Target, a putative XRE-family transcriptional regulator from Actinomycetes (possibly a single domain): MADSDGGMPDLAERLDHLFRTVPRPGGRGLWSNEQASVELARQGTPMSAAYLSQLRNGKRDNPSARHLNALASLFAVPISYFFDSDTADKINNDLRLLSAIRDSDVQAIALRAHGLSPDGLASVKGIIDHIRKVEQLPDEGDPTDDVDQDPPSRPE

Starting design, a 92-residue minibinder: SEEEEDEDEEEDEEEEEEEEEEEREKNKKEEKIEERVLGGPGGEKFEELAKSLYPIFYEALKDYLEGSPYAPFVLPRFERFIYSIAFDILAQ

This is the structural model for those sequences.
Amino acid sequence: MADSDGGMPDLAERLDHLFRTVPRPGGRGLWSNEQASVELARQGTPMSAAYLSQLRNGKRDNPSARHLNALASLFAVPISYFFDSDTADKINNDLRLLSAIRDSDVQAIALRAHGLSPDGLASVKGIIDHIRKVEQLPDEGDPTDDVDQDPPSRPE
Amino acid sequence: SEEEEDEDEEEDEEEEEEEEEEEREKNKKEEKIEERVLGGPGGEKFEELAKSLYPIFYEALKDYLEGSPYAPFVLPRFERFIYSIAFDILAQ
């Protein structure tokens, strides 16, 4: 992967990870190479979709500092993401968490249920259990305890 | 001897063309959904949903969001995340 040791090992891997994990502004999904190319051109730093593909695949490994700045801005990461492994690791952990939550229909349903009364939550659980029986899915048990949404009551 | 590999190269080019066409069709489908969710009355529902989700997720992730040393970059990404969840809900 990184056959050049000119200060950005793993550039292709880090850039590709950003494309696969950071949504576009306004939440309209992930960037395609063409969507990124259009936005980069609009922001004043044109980069073709083919060039972005080559950077992500490692066929190109020497973007200019101006290109790196524009890419960092596109994904809302500091430019050090491309240079510093501690920065990259911390940001990638953040992205892994957010991506897992974003991709989960179960978590989206759970979030819609968040803040319901205990009676409301019981009703939702009953509906889900019914649908699971209709679909012949196994009984799930209770791996989720009541989520403690509020801290304990304040002392006076 | 070295030029008898044209058949393998042609096969690779055919696979790349298939991947490009599949990607193009996927992008077209995504654009139709995007217009339905974000256009006109859909856009108002989308914004309302995103705004209702924001405090719920903020509280669930509060320790992470407020403890991050990269706060100027974390909050914009968090906002995109909330909007992407709202989009996915309405795109269903």

The site combined the target's Pro23–Arg28 loop, its Leu74–Pro78 segment and a helical stretch from Thr87 to Arg102. The binder's third helix supplied most of the starting contacts, including those of Phe73, Arg77, Arg80 and Phe81, while its first two helices and a loop added others. All structures were predicted, and the binding changes reflect a computer's assessment of them rather than measurements.

Each trial was compared with the parent, meaning the best design up to that point. Substitutions always refer to the binder.

## Trial 1: F57V

F57V was expected to reduce affinity. In the parent, Phe57 on the second helix rested against target Ile101. The valine variant could not be placed reliably on the target, so its contacts were unknown. The shorter side chain may have failed to reach this hydrophobic partner. Phe57 was kept.

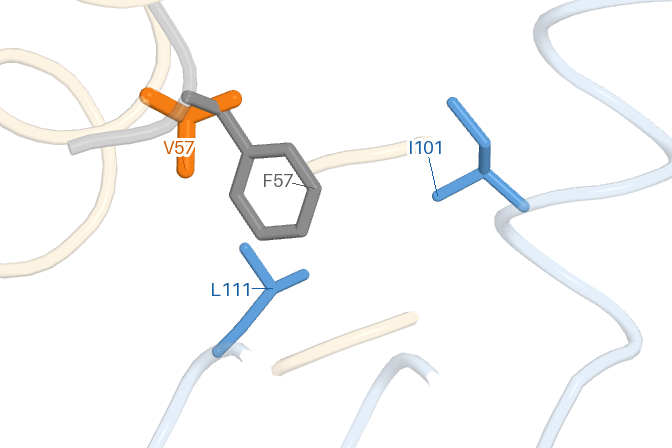
F57V near target Ile101 and Leu111, with the variant overlaid on the parent's pose (old side chain gray, new one orange, target residues blue). Dashes in these pictures mark polar contacts in a single prediction; only those that persist from model to model count as bonds in the text.

## Trial 2: F81Y and F87L

Together, F81Y and F87L were expected to reduce affinity. Both lay on the third helix, where Phe81 packed against target Leu98, Ile101 and Arg102, and Phe87 only grazed target Gly27. No dependable complex emerged. A tyrosine hydroxyl might be costly in such greasy surroundings, but the two effects could not be separated, and neither substitution was retained.

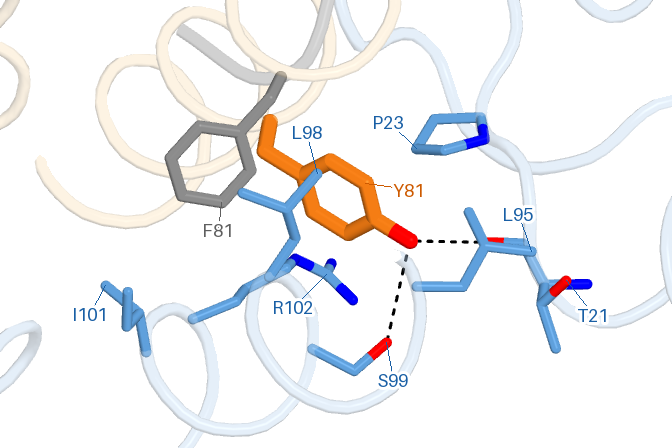
F81Y among target Pro23, Leu95, Leu98, Ile101 and Arg102.

## Trial 3: I85F

I85F left the expected affinity essentially unchanged. Ile85, on the third helix, had made only glancing contact with target Arg102, whereas the larger ring packed against both Arg102 and Gln107. The binder also shifted, and its Ser84 lost contact with target Gly27, which may have offset the gain. The parent stayed as it was.

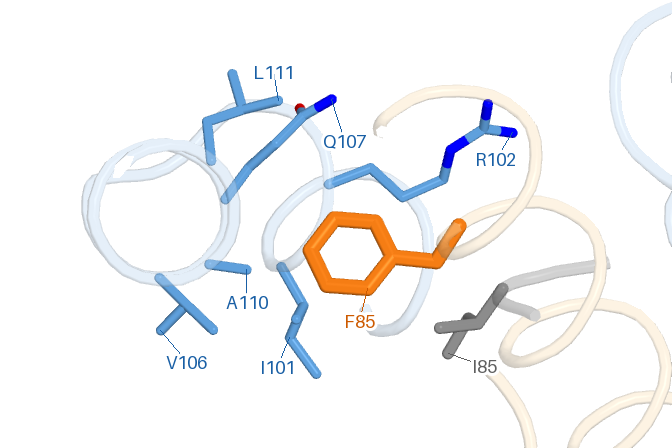
I85F beside target Ile101, Arg102 and Gln107.

## Trial 4: E23T and F73I

The pair E23T and F73I was expected to reduce affinity sharply. Glu23, on the first helix, had just brushed target Ser32, while Phe73 on the third helix covered target Ala76, Val77 and Pro78. The variant's placement was uncertain. Replacing a flat ring with a branched side chain could have spoiled that packing, though a contribution from E23T could not be excluded. Both were dropped.

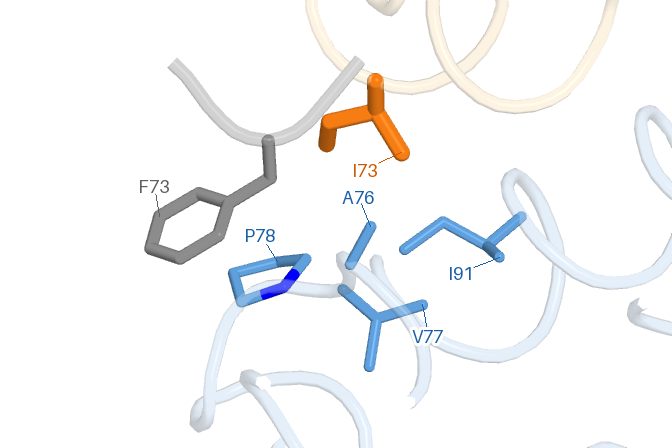
F73I next to target Ala76, Val77, Pro78 and Ile91.

## Trial 5: Q92N

With Q92N, the expected affinity hardly moved. Neither amide at the binder's C-terminus made a consistent target contact. The pose did shift: binder Phe81 exchanged target Ile101 for Pro23 and Ser99, and binder Ile85 picked up Ile101. This rearrangement brought no evident benefit, and Gln92 remained.

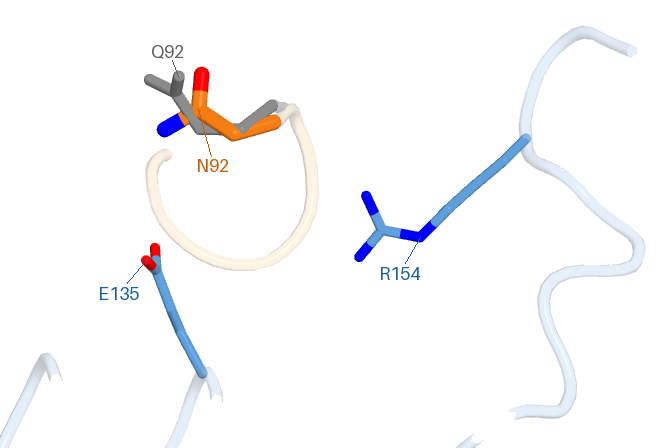
Q92N with target Glu135 and Arg154, the parent binder overlaid on the new pose.

## Trial 6: F81G

F81G was expected to reduce affinity. It removed the ring that had lain against target Leu98, Ile101 and Arg102, and no trustworthy pose remained. Glycine offers no side chain for packing and tends to destabilize helices, either of which could explain the result. It was not carried forward.

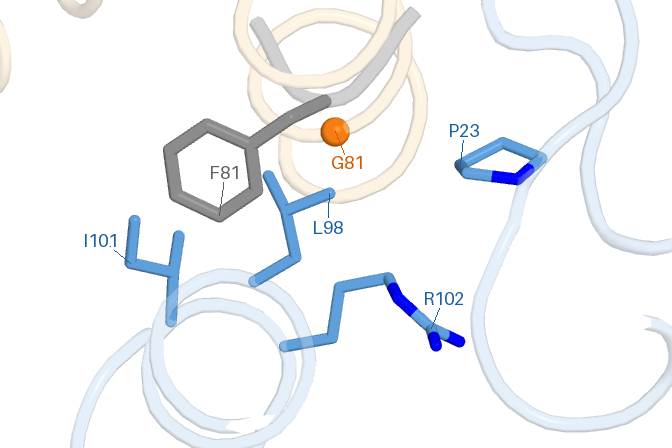
F81G facing target Pro23, Leu98, Ile101 and Arg102.

## Trial 7: F73A

A reduction in affinity was expected from F73A. The model could not settle on a bound arrangement, but a methyl group would presumably cover little of the target's Ala76–Pro78 patch, which the phenylalanine had spanned. The parent kept Phe73.

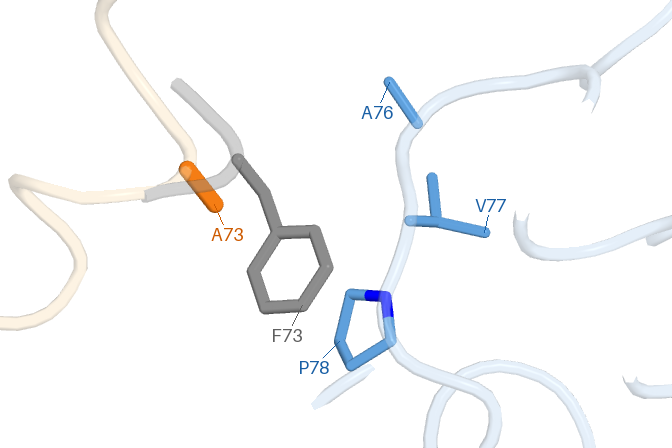
F73A at target Ala76, Val77 and Pro78, with the variant overlaid on the parent's pose.

## Trial 8: V74L

V74L was expected to enhance affinity. Valine at this third-helix position had scarcely reached target Asp94, while leucine packed against it. Binder Phe81 also traded its contact with target Ile101 for one with Pro23. Leucine's extra reach probably filled a gap, and it generally suits a helix better than valine does. This variant became the parent.

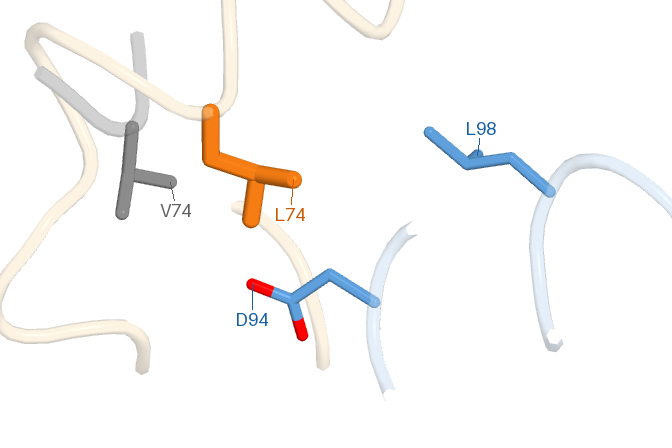
V74L against target Asp94 and Leu98.

## Trial 9: R77G and F87N

Combining R77G with F87N was expected to reduce affinity greatly. In the current parent, Arg77 packed against target Val22 and hydrogen-bonded to the backbone of target Ala76, while Phe87 leaned on target Arg28. The variant had no reliable docked structure. Losing two large side chains and putting glycine into the third helix were plausible causes, with their shares unresolved. Neither substitution was kept.

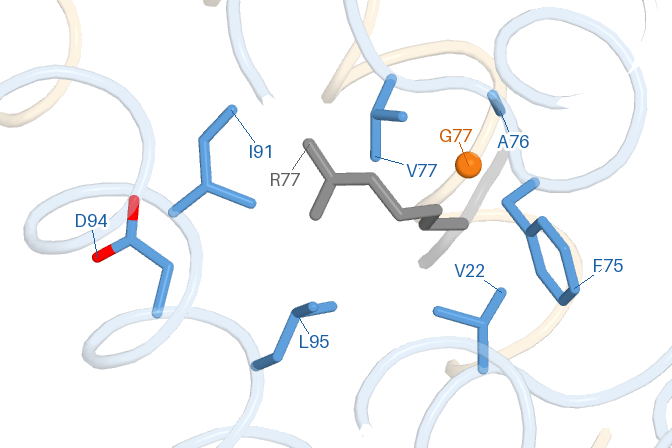
R77G surrounded by target Val22, Ala76, Asp94 and Leu95.

## Trial 10: F73Q

F73Q was expected to reduce affinity. Glutamine still touched target Ala76 and Val77 but lost the ring's contact with Pro78. A flexible, polar amide was probably a poor substitute on this nonpolar patch, and the parent was unchanged.

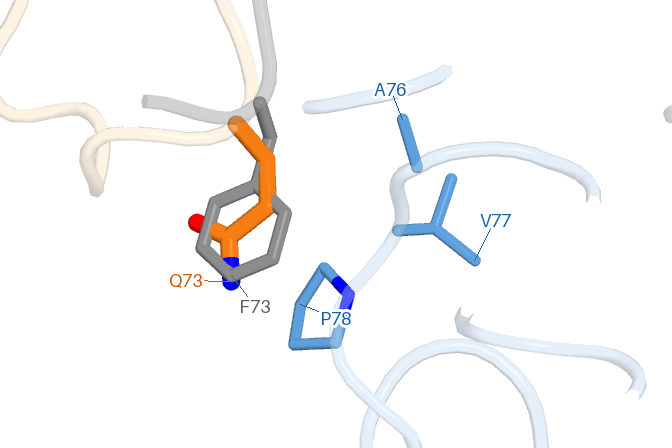
F73Q alongside target Ala76, Val77 and Pro78.

## Trial 11: A60L

Enhanced affinity was expected from A60L. Ala60, on the second helix, had no consistent partner, but leucine reached target Val124, Lys125 and Ile128. Binder Ile56 also gained a contact with target Ala113. The longer side chain apparently extended the hydrophobic interface onto another part of the target. A60L joined V74L in the parent.

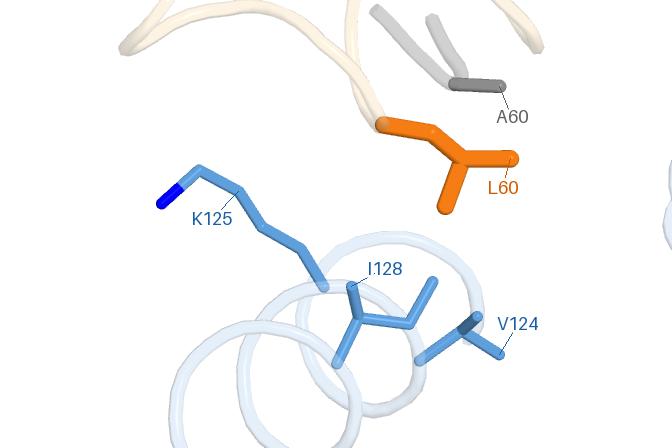
A60L with target Val124, Lys125 and Ile128.

## Trial 12: E20L and P69E

E20L and P69E were jointly expected to enhance affinity. Neither original residue had engaged the target steadily. On the first helix, Leu20 now packed against target Asn33, Ala49 and Ala50, while Glu69, in the loop before the third helix, formed a salt bridge with target Lys90.

More of the first helix engaged as well. Binder Glu16 contacted target Gln54 and paired with Lys59, and binder Glu23 hydrogen-bonded to target Asn33. Both the added packing and the matched charges could have helped, so neither substitution could be credited alone. Both entered the parent.

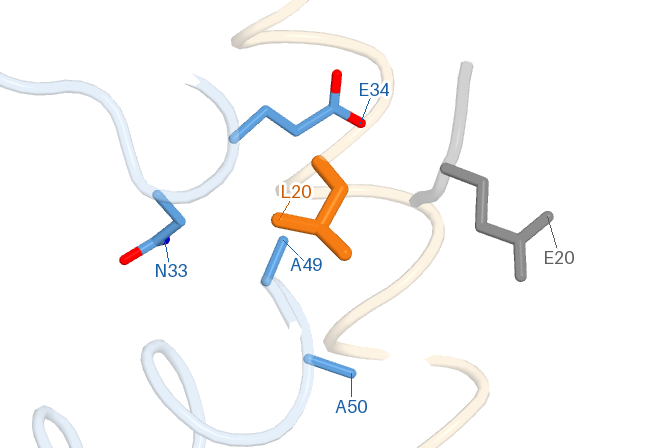
E20L near target Asn33, Ala49 and Ala50, with the parent binder overlaid on the new pose.

## Trial 13: F73L

F73L was expected to reduce affinity substantially. Leucine touched the same target residues as phenylalanine, Ala76, Val77 and Pro78, so the local contacts did not explain the size of the loss. Nearby, binder Tyr70 lost target Ile91, and binder Arg77 left target Val22 and formed a salt bridge with Asp94. The ring's shape may have supported this neighboring packing. Phe73 stayed.

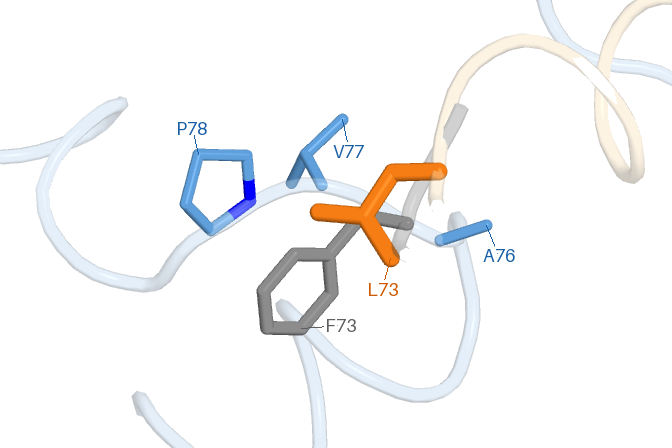
F73L over target Ala76, Val77 and Pro78.

## Trial 14: F73Q

Tried on the current parent, F73Q was expected to reduce affinity steeply. This time glutamine retained only target Pro78, losing Ala76 and Val77. Binder Arg77 again exchanged target Val22 for Asp94, and binder Glu16 lost its salt bridge with target Lys59. As in trial 10, the amide seemed unable to cover the whole patch, and it was discarded.

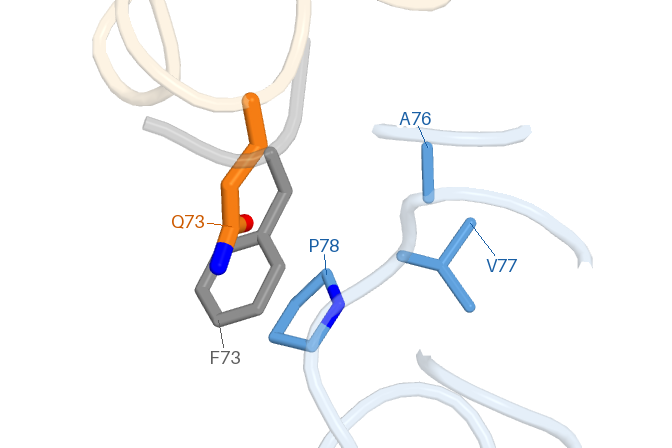
F73Q in the later design, with target Ala76, Val77 and Pro78.

## Trial 15: Y70H

Y70H was expected to reduce affinity. From its loop, Tyr70 had packed against target Pro78, Thr87, Lys90 and Ile91 and hydrogen-bonded to Thr87. Histidine only skimmed Thr87 and Lys90, probably because its smaller, more polar ring could not fill the space. Binder Glu34 also lost its packing against target Arg28, although binder Arg77 gained the salt bridge to target Asp94. Tyrosine was retained.

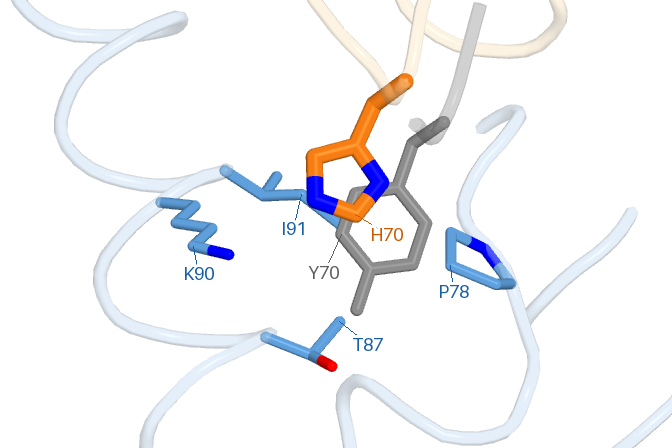
Y70H amid target Pro78, Thr87, Lys90 and Ile91.

## Trial 16: R77L

R77L had little effect on the expected affinity. Leucine gave up arginine's hydrogen bond to the backbone of target Ala76, but kept the contact with Val22 and packed against Ala76 and Leu95. Nonpolar packing seemingly compensated for the lost bond, suggesting that a positive charge was dispensable here. With no clear gain, Arg77 remained.

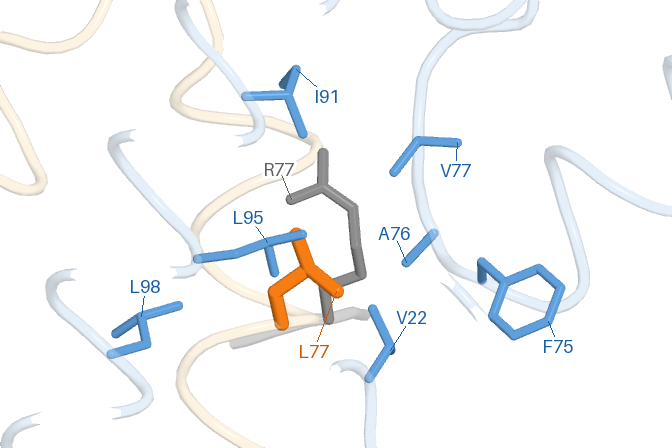
R77L between target Val22, Ala76 and Leu95.

## Trial 17: S52K and R77L

The expected affinity stayed about level with S52K and R77L together. On the second helix, Ser52 had hydrogen-bonded to target His114, which lysine touched only lightly. Leu77 made the same contacts as in trial 16. Elsewhere, binder Ser84 gained a hydrogen bond to target Arg102, and binder Leu20 lost target Ala50. These small changes may have balanced out, and neither substitution was adopted.

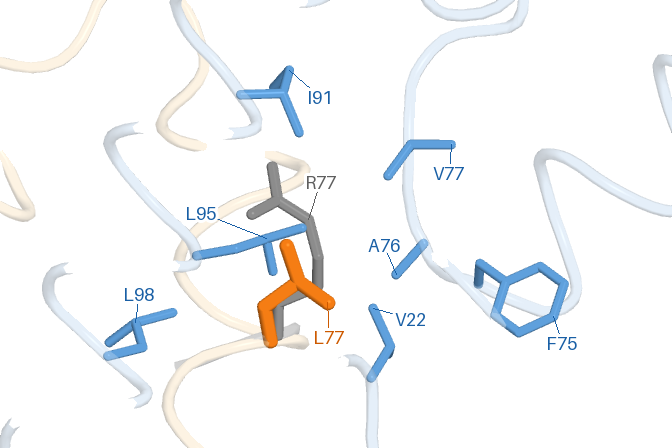
R77L in the double variant, with target Val22, Ala76 and Leu95.

## Final design

The best design came from trial 12 and carried E20L, A60L, P69E and V74L. Its interface was modelled with confidence, and its expected affinity was far higher than that of the starting design.

Final sequence: SEEEEDEDEEEDEEEEEEELEEEREKNKKEEKIEERVLGGPGGEKFEELAKSLYPIFYELLKDYLEGSEYAPFLLPRFERFIYSIAFDILAQ

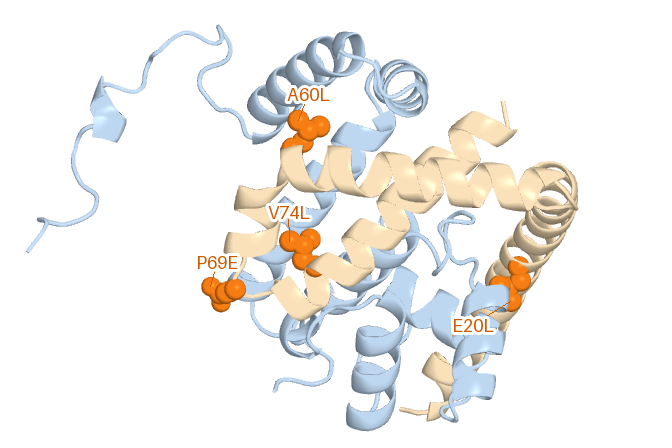
The final complex, with the target pale blue, the binder pale orange and the side chains that differ from the start as orange spheres.

## What this target wants from a binder

The predictions favored an aromatic core: binder Phe73 on target Ala76–Pro78, Tyr70 against target Thr87, Lys90 and Ile91, and Phe81 among target Pro23, Leu95 and Leu98. Phenylalanine also outperformed valine at binder position 57, which finally lay against target Val106. Binder position 77 accepted arginine or leucine, while binder Arg80, never varied, hydrogen-bonded to the backbone of target Pro23 and Leu74.

Around that core, the model preferred leucine where shorter side chains fell short, at binder position 74 against target Asp94 and Leu98, and at 60 against target Ile128. It also favored the combination of binder Leu20 on target Ala49 and Ala50 with binder Glu69 opposite target Lys90. In the final model, acidic residues on the binder's first helix paired with target Lys59, and binder Asp88 with target Arg102.

The predictions argued against shrinking the core rings, putting aliphatic or polar residues at position 73, or introducing glycine at the third-helix contacts. Extra contacts alone were not enough, since the salt bridge from binder Arg77 to target Asp94 reappeared in variants that lost packing and had lower predicted affinity.